# Fitting a helical minibinder to a peptidase C39 domain

How do you cover a greasy patch of protein when charged groups surround it? Nonpolar side chains favor burial, while charges need water or a partner, and a binder has to accommodate both. That is the problem at this site on a peptidase C39 domain-containing protein from Acetobacteraceae.

Here is the target: MARVAVVAAALLAGCATDVPGRDGAAAPGRVALTETATGGASLTLPVQDFRSRRFARTVRQRFDYSCGSAALATLLTYHYGMPTSEEEVLRDMMTHGDAERIRSAGFSLLDMRDYLARRGLRSNGYRLPLARLAQARIPGIALIDNNGYRHFVVVRGLSEDRVLIADPNLGTRTMPRVRFEEAWSGVLFVILDHPEIAQASFNLGEDWNVRPRAPGSLVREAMDRGLHGLGMPSPILLNGGEPPTRWFF

And here is our starting minibinder, 90 residues long: SSEELDELRLGVLMAMILGGRDELEEVIERARRRLEELDASDEELEEFFRRLLRSIRRVRRAGNPDAEEFEREARELRRYFRRWRRRRRR

Here is the predicted structure of the unmutated complex.
């Protein structure tokens, strides 16, 4: 077979067909990576039904710099049974942290650890390969870096080839394991208290029941690639700015 | 020092979970050294192991595939400290 890859490469390069669906029936989907060859056949599909599902169990961040507080609220609420709003976490961390640094660079893991300590919870960051998480079955917060855009997400599931995350900006979604491993620092931030509660909510079927994205969702994902460099979270800072080694205790 | 023991217990438990069966020998040996360094009383050591074993049983019920081995090793470590305390008091 002559490789469809040549046509697919042209389709990928030709994703410049931002054909707006301005007819008012639905927001125009930004083109899928393969849509240019088909004239964007899926461009007019509505996207709102899928968006509400993606945030059913993911706390949405309020500001570009607040993904850390939203990730904490998601972790506490949906993985530890401790209902927590992003607003309460944000307010607490802004009050006790360096608000100017936070607004410019985002929350640090130290900010998050200090917040949890004020709530009587112990936490730490651990460097580990992703394969170990499949065995441990512990949800935690990961810092991913997509071409300079650093973003906190909750890792809440893992399959053979995909990672299930709660993204404060995009909601619950999956990433290929290869792409996640490329973007991930290798540090998982975890709450040490009550691990059995957290383990009970790892790999929930309802969290995996994420429908394929409508064309608008695919366009949003491409736009996120174009928005790299905005709203950068702070570097990981623990015990003088370095993550703890494995088995630190 | 009650706080230090609570912190150690939580750290040991998480290291067992993250390390699994493959890392368990190292985790147990490090836990033994840290407990010896803390010079905890007999009552504190018993409470440490009681709480640790309770947590491991919860992790087992949550489906952790290595938790039976965690429990076995924690019991063996408790037995070690019961003997160690006896020698130290004499």
């Amino acid at each position: 077979m002559a490789r469809v890859a040549v046509v697919a490469a042209a389709l990928l390069a030709g994703c410049a067909t931002d054909v707006p669906g301005r007819d008012g029936a639905a927001a125009p989907g930004r083109v899928a990576l393969t849509e240019t060859a088909t004239g964007g056949a899926s461009l007019t599909l509505p996207v709102q039904d899928f968006r509400s599902r993606r945030f059913a169990r993911t706390v949405r961040q309020r500001f570009d710099y607040s993904c850390g507080s939203a990730a904490l609220a998601t972790l506490l609420t949906y993985h530890y049974g401790m209902p927590t709003s992003e607003e309460e976490v944000l307010r607490d961390m802004m009050t006790h942290g360096d608000a100017e640094r936070i607004r410019s660079a985002g929350f640090s893991l130290l900010d998050m650890r200090d917040y949890l300590a004020r709530r009587g919870l112990r936490s730490n960051g651990y460097r580990l390969p992703l394969a170990r998480l499949a065995q441990a079955r512990i949800p935690g917060i990961a810092l991913i870096d997509n071409n300079g855009y650093r973003h906190f997400v909750v890792v809440r599931g893992l399959s053979e080839d995909r990672v299930l995350i709660a993204d404060p900006n995009l909601g619950t979604r999956t990433m290929p394991r290869v792409r996640f491993e490329e973007a991930w620092s290798g540090v998982l931030f975890v709450i040490l208290d009550h691990p059995e509660i957290a383990q009970a909510s790892f790999n929930l079927g309802e969290d995996w029941n994420v429908r394929p994205r409508a064309p608008g969702s695919l366009v949003r994902e491409a736009m996120d690639r174009g928005l790299h460099g905005l709203g950068m979270p702070s570097p990981i800072l623990l015990n003088g700015g370095e993550p703890p080694t494995r088995w630190f205790f | 020092s009650s706080e230090e023991l609570d912190e150690l217990r939580l750290g040991v438990l998480m290291a067992m979970i993250l390390g699994g069966r493959d890392e368990l020998e190292e985790v147990i040996e490090r836990a033994r050294r840290r407990l010896e360094e803390l010079d905890a009383s007999d009552e504190e050591l018993e409470e440490f192991f009681r709480r640790l074993l309770r947590s491991i049983r919860r992790v087992r019920r949550a489906g952790n595939p290595d938790a039976e081995e965690f429990e076995r090793e924690a019991r063996e470590l408790r037995r070690y400290f019961r003997r160690w305390r006896r020698r130290r008091r004499r």

Every structure and binding outcome that follows is predicted, not measured. We make each mutant from the current lead, the best design so far, and compare it with that lead.

## 1. Positions 10 and 14

We begin in the binder's first helix, with L to N at position 10 and M to A at position 14. The predicted effect is negative.

Binder L10 lies against target R122, L192 and D193, and asparagine loses D193. Binder M14 reaches a nonpolar cluster of target Y126, I138, V190 and L192, whereas alanine meets only Y126 and W247, and the pose shifts. Lost nonpolar burial is a likely cause, though we cannot separate the changes.

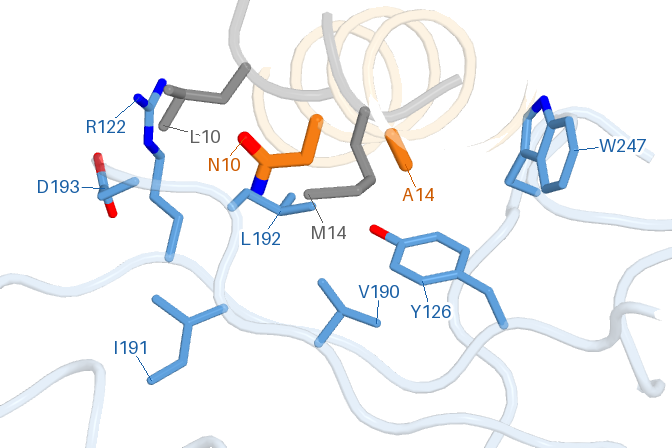
M14A and L10N near target R122, Y126, V190 and L192, with old side chains gray, new ones orange and target residues blue. Each close-up shows one of several predicted models, with close polar atoms joined by dashes; only those that persist from model to model count as bonds in the text.

## 2. Positions 14 and 23

Now take M to I at position 14 and E to V at position 23. This mutant underperforms in silico.

Isoleucine keeps target Y126 and L192 but misses I138 and V190, perhaps because it is shorter and branched. In the binder's loop, valine gives up the glutamate's salt bridges to target R132 and R246. Either loss could matter.

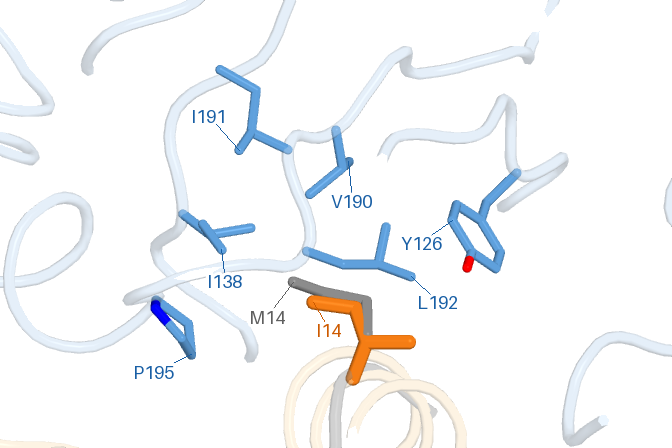
M14I beside target Y126, I138, V190 and L192.

## 3. Positions 10, 15, 23 and 58

Next come L to I at position 10, A to I at 15, E to D at 23 and R to Q at 58. The mutant scores far below the current lead.

It cannot be placed reliably, so we have only the old contacts. Binder A15 sits against target W247 and F249, where isoleucine might be too bulky, but the other changes also alter interface residues.

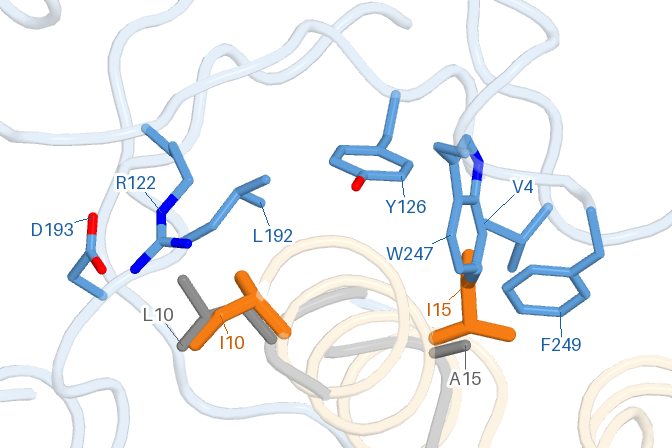
L10I and A15I with target R122, L192, W247 and F249.

## 4. Positions 11, 18, 26 and 31

Consider G to R at position 11, L to Q at 18, E to Y at 26 and A to P at 31. The predicted effect is strongly negative.

No trustworthy pose emerges. Glutamine puts a polar group where leucine meets target Y126 and W247, arginine adds bulk near target F249, and proline may disrupt the binder's second helix. Any of these could contribute.

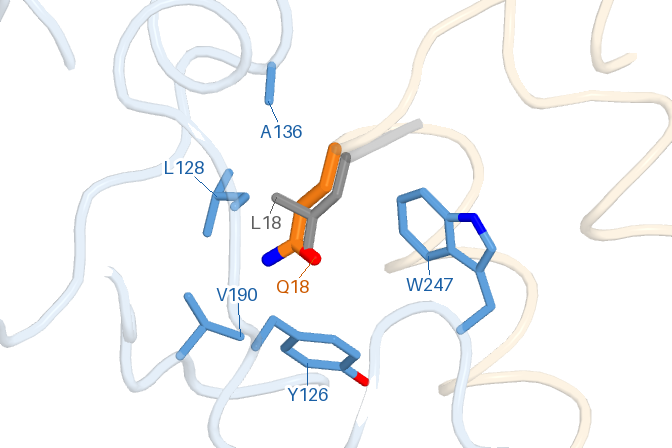
L18Q, laid onto the current lead's pose, near target Y126 and W247.

## 5. Positions 3, 10, 14 and 58

Here we have E to R at position 3, L to H at 10, M to L at 14 and R to Q at 58. Together they score below the current lead.

The binder docks differently. Its H10 hydrogen-bonds to target E196, its L14 rests on target A136 and I138, and its R3 and Q58 find no lasting partner. The new hydrogen bond apparently does not make up for the original packing.

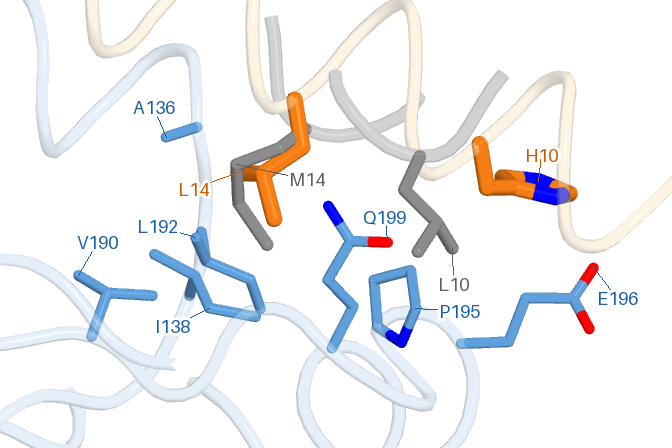
M14L and L10H with target A136, I138 and E196.

## 6. Position 17

What about I to L at position 17, alone? It underperforms in silico.

Isoleucine touches target A136 and P195. Leucine retains only P195, although binder L18 picks up target I138. Since these side chains are isomers, shape seems to matter here beyond simple greasiness.

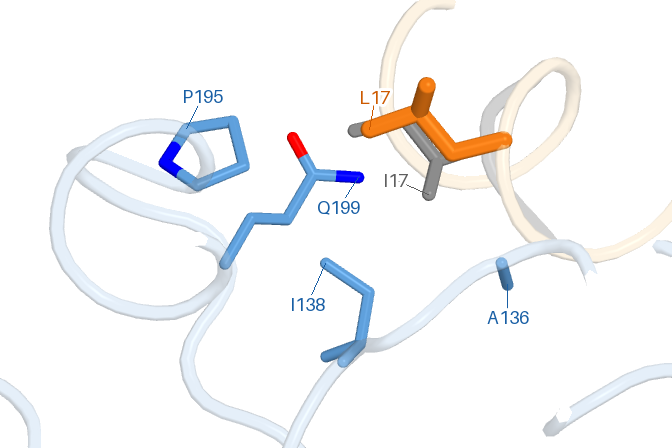
I17L beside target A136, I138 and P195.

## 7. Positions 22 and 66

We turn to the binder's loops, with D to E at position 22 and D to Y at position 66. The predicted effect is positive, and this mutant becomes the current lead.

Either acid at position 22 forms a salt bridge with target R132. Tyrosine 66 settles against target Q135, where aspartate has no stable contact, while binder R30 loses its hydrogen bonds to the target backbone. The tyrosine's added surface is a plausible explanation, but neither change is tested alone.

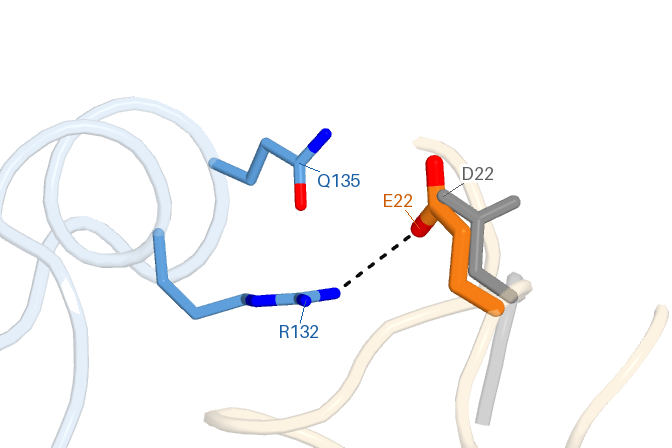
D22E with target R132 and Q135.

## 8. Position 11

On that new background, we try G to E at position 11. The mutant underperforms badly in silico.

Glycine only grazes target F249, and glutamate finds no steady partner. Along the same helix, binder L8, M14 and A15 lose target F249, V190 and W247, respectively, although other contacts appear. A long, charged side chain probably fits poorly against this nonpolar surface.

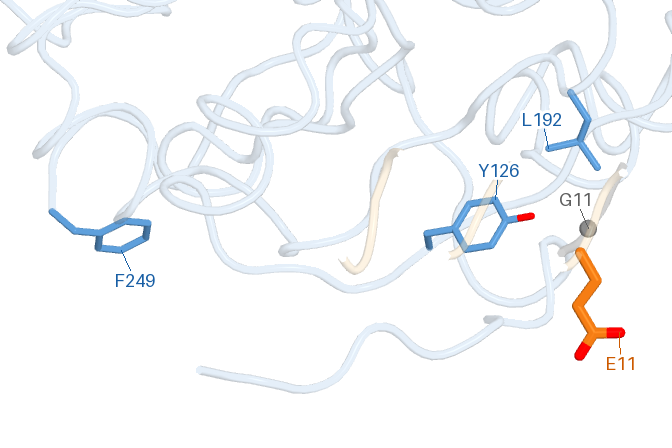
G11E near target Y126, L192 and F249.

## 9. Position 64

Next is N to T at position 64. It scores above the current lead, and we carry it forward.

Asparagine in this loop merely brushes target Q199, whereas threonine hydrogen-bonds to it. Binder V59 also comes against target P195 and E196. A better-placed polar group may help seat this edge of the interface.

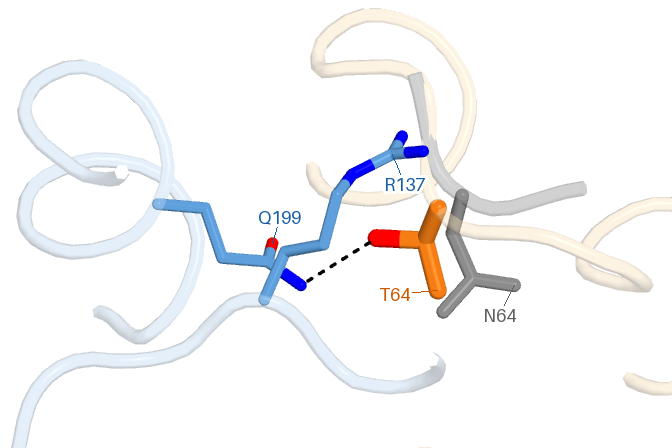
N64T beside target R137 and Q199.

## 10. Positions 23, 27, 68 and 70

Now combine E to F at position 23, V to I at 27, E to R at 68 and F to M at 70. This mutant outperforms the current lead in silico and replaces it.

Phenylalanine gives up the salt bridge to target R132 but still lies against it, and aromatic rings often suit arginine. Isoleucine 27 makes fuller contact with target F249 than valine does. Binder I17 gains target I138, while binder V59 loses its recent contacts. Positions 68 and 70, in the fourth helix, hold no target contact before or after. The credit belongs to the set.

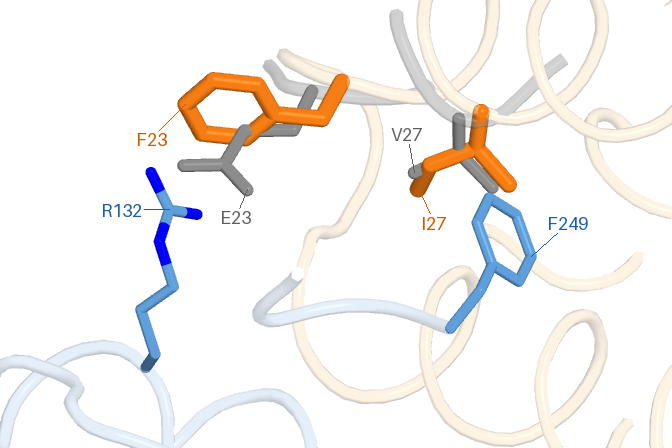
E23F and V27I with target R132 and F249.

## 11. Position 40

Take A to P at position 40. The predicted effect is about neutral, so the current lead stays.

Neither residue engages the target from this loop, which presumably tolerates proline's rigidity. Binder L18 gains target I138 without evident benefit.

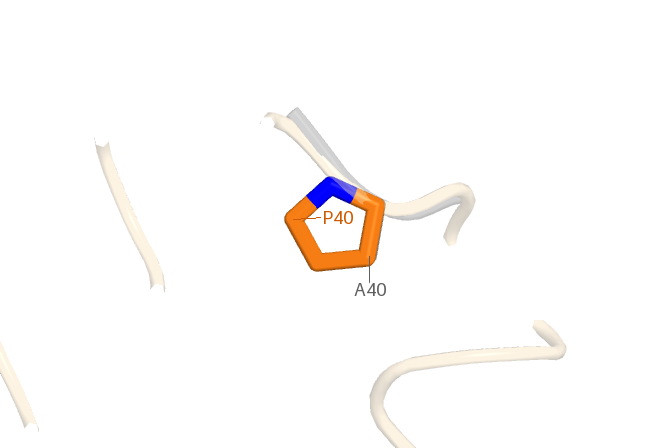
A40P, with no target residue close enough to draw.

## 12. Positions 10, 17, 22 and 62

This mutant carries L to V at position 10, I to A at 17, E to D at 22 and A to F at 62. It scores far below the current lead.

Without a dependable pose, we can only infer why. Shorter side chains may withdraw from target L192, I138 and R132, while phenylalanine may crowd target E196 and Q199, where alanine fits.

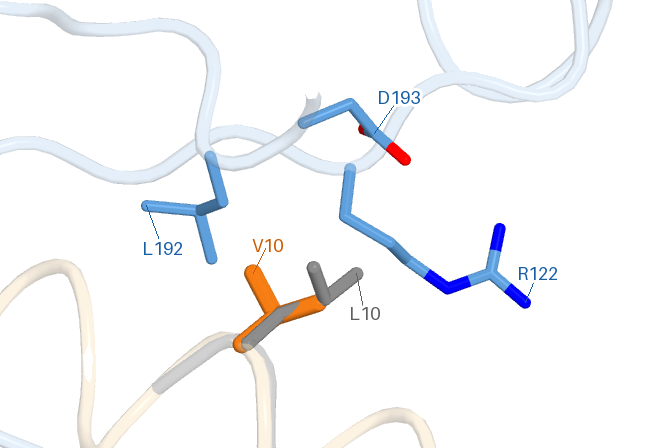
L10V, laid onto the current lead's pose, near target R122, L192 and D193.

## 13. Positions 7, 11, 13 and 27

Suppose we make E to Q at position 7, G to P at 11, L to M at 13 and I to V at 27. The mutant scores about level with the current lead and is not kept.

Glutamine hydrogen-bonds to target R122, proline nestles against target L192 and F249, and valine meets target W247 and F249. Methionine, however, has less contact than leucine with target P195. Gains and losses may cancel. Notice that position 11 can accept something other than glycine, at least in this company.

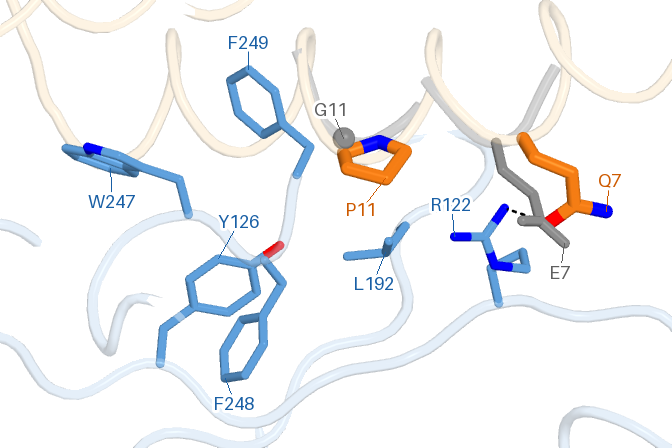
G11P and E7Q with target R122, L192 and F249.

## 14. Positions 15, 18, 19 and 27

Now we try A to F at position 15, L to H at 18, G to I at 19 and I to F at 27. Their predicted effect is strongly negative.

The binder's placement becomes uncertain. In the current lead, A15 and I27 both meet target F249, L18 meets target Y126, and G19 makes a backbone hydrogen bond with target R132. Added bulk could crowd these spots, and histidine is more polar than leucine.

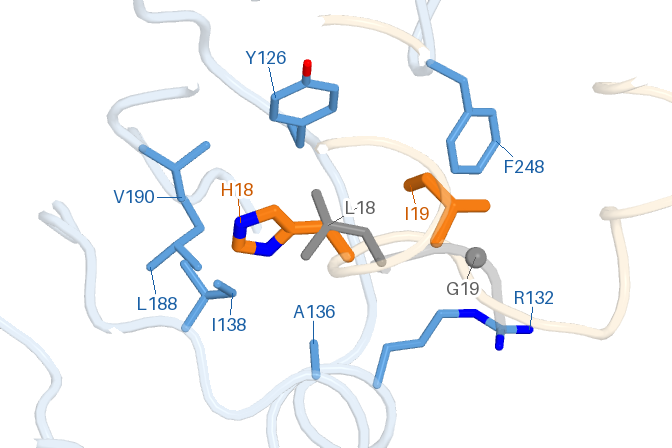
L18H and G19I, laid onto the current lead's pose, near target Y126 and R132.

## 15. Position 6

Consider D to E at position 6. The predicted effect is essentially neutral, and the current lead stands.

Aspartate has no steady partner, and the longer glutamate just skims target R122, without forming a salt bridge.

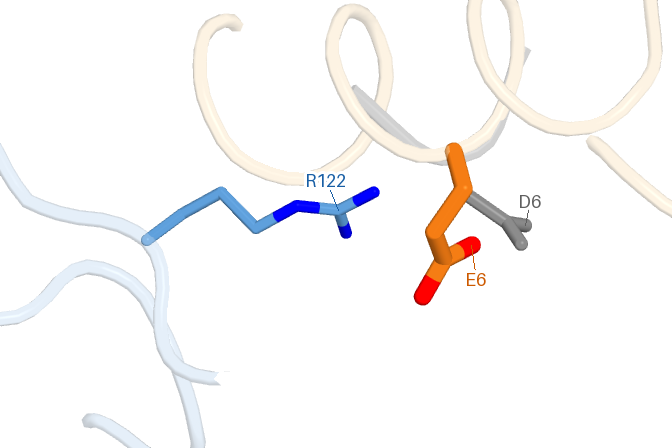
D6E near target R122.

## What this target wants

The best design overall is mutant 10, which scores far above the start and has a confidently predicted interface. It carries the new residues E22, F23, I27, T64, Y66, R68 and M70.

Its sequence is: SSEELDELRLGVLMAMILGGREFLEEIIERARRRLEELDASDEELEEFFRRLLRSIRRVRRAGTPYAREMEREARELRRYFRRWRRRRRR

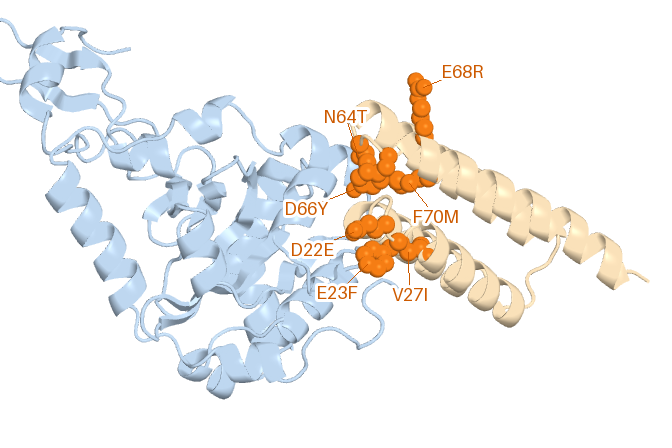
The final complex, with the target pale blue, the binder pale orange and side chains that differ from the start as orange spheres.

The predictions favor a nonpolar face on the binder's first helix: L10 against target L192, a long, flexible M14 reaching target Y126, I138, V190 and L192, and a branched I17 against target A136, I138 and P195. Binder L18 covers target Y126, while binder L8, V12, A15 and I27 gather around target F249.

Around that core, they favor an acid at binder position 22 and an aromatic ring at 23 for target R132, threonine at 64 for target Q199, and tyrosine at 66 for target Q135. Of these, only the threonine is tested alone.

They disfavor leucine at binder position 17 and, strongly, glutamate at 11, where compact, uncharged residues seem to fit. Less certainly, because the changes come in groups, they disfavor replacing L10 or M14, making position 18 polar, and adding bulk at 15, 19 or 62. In these models, progress comes from preserving the shape of the core and refining its rim.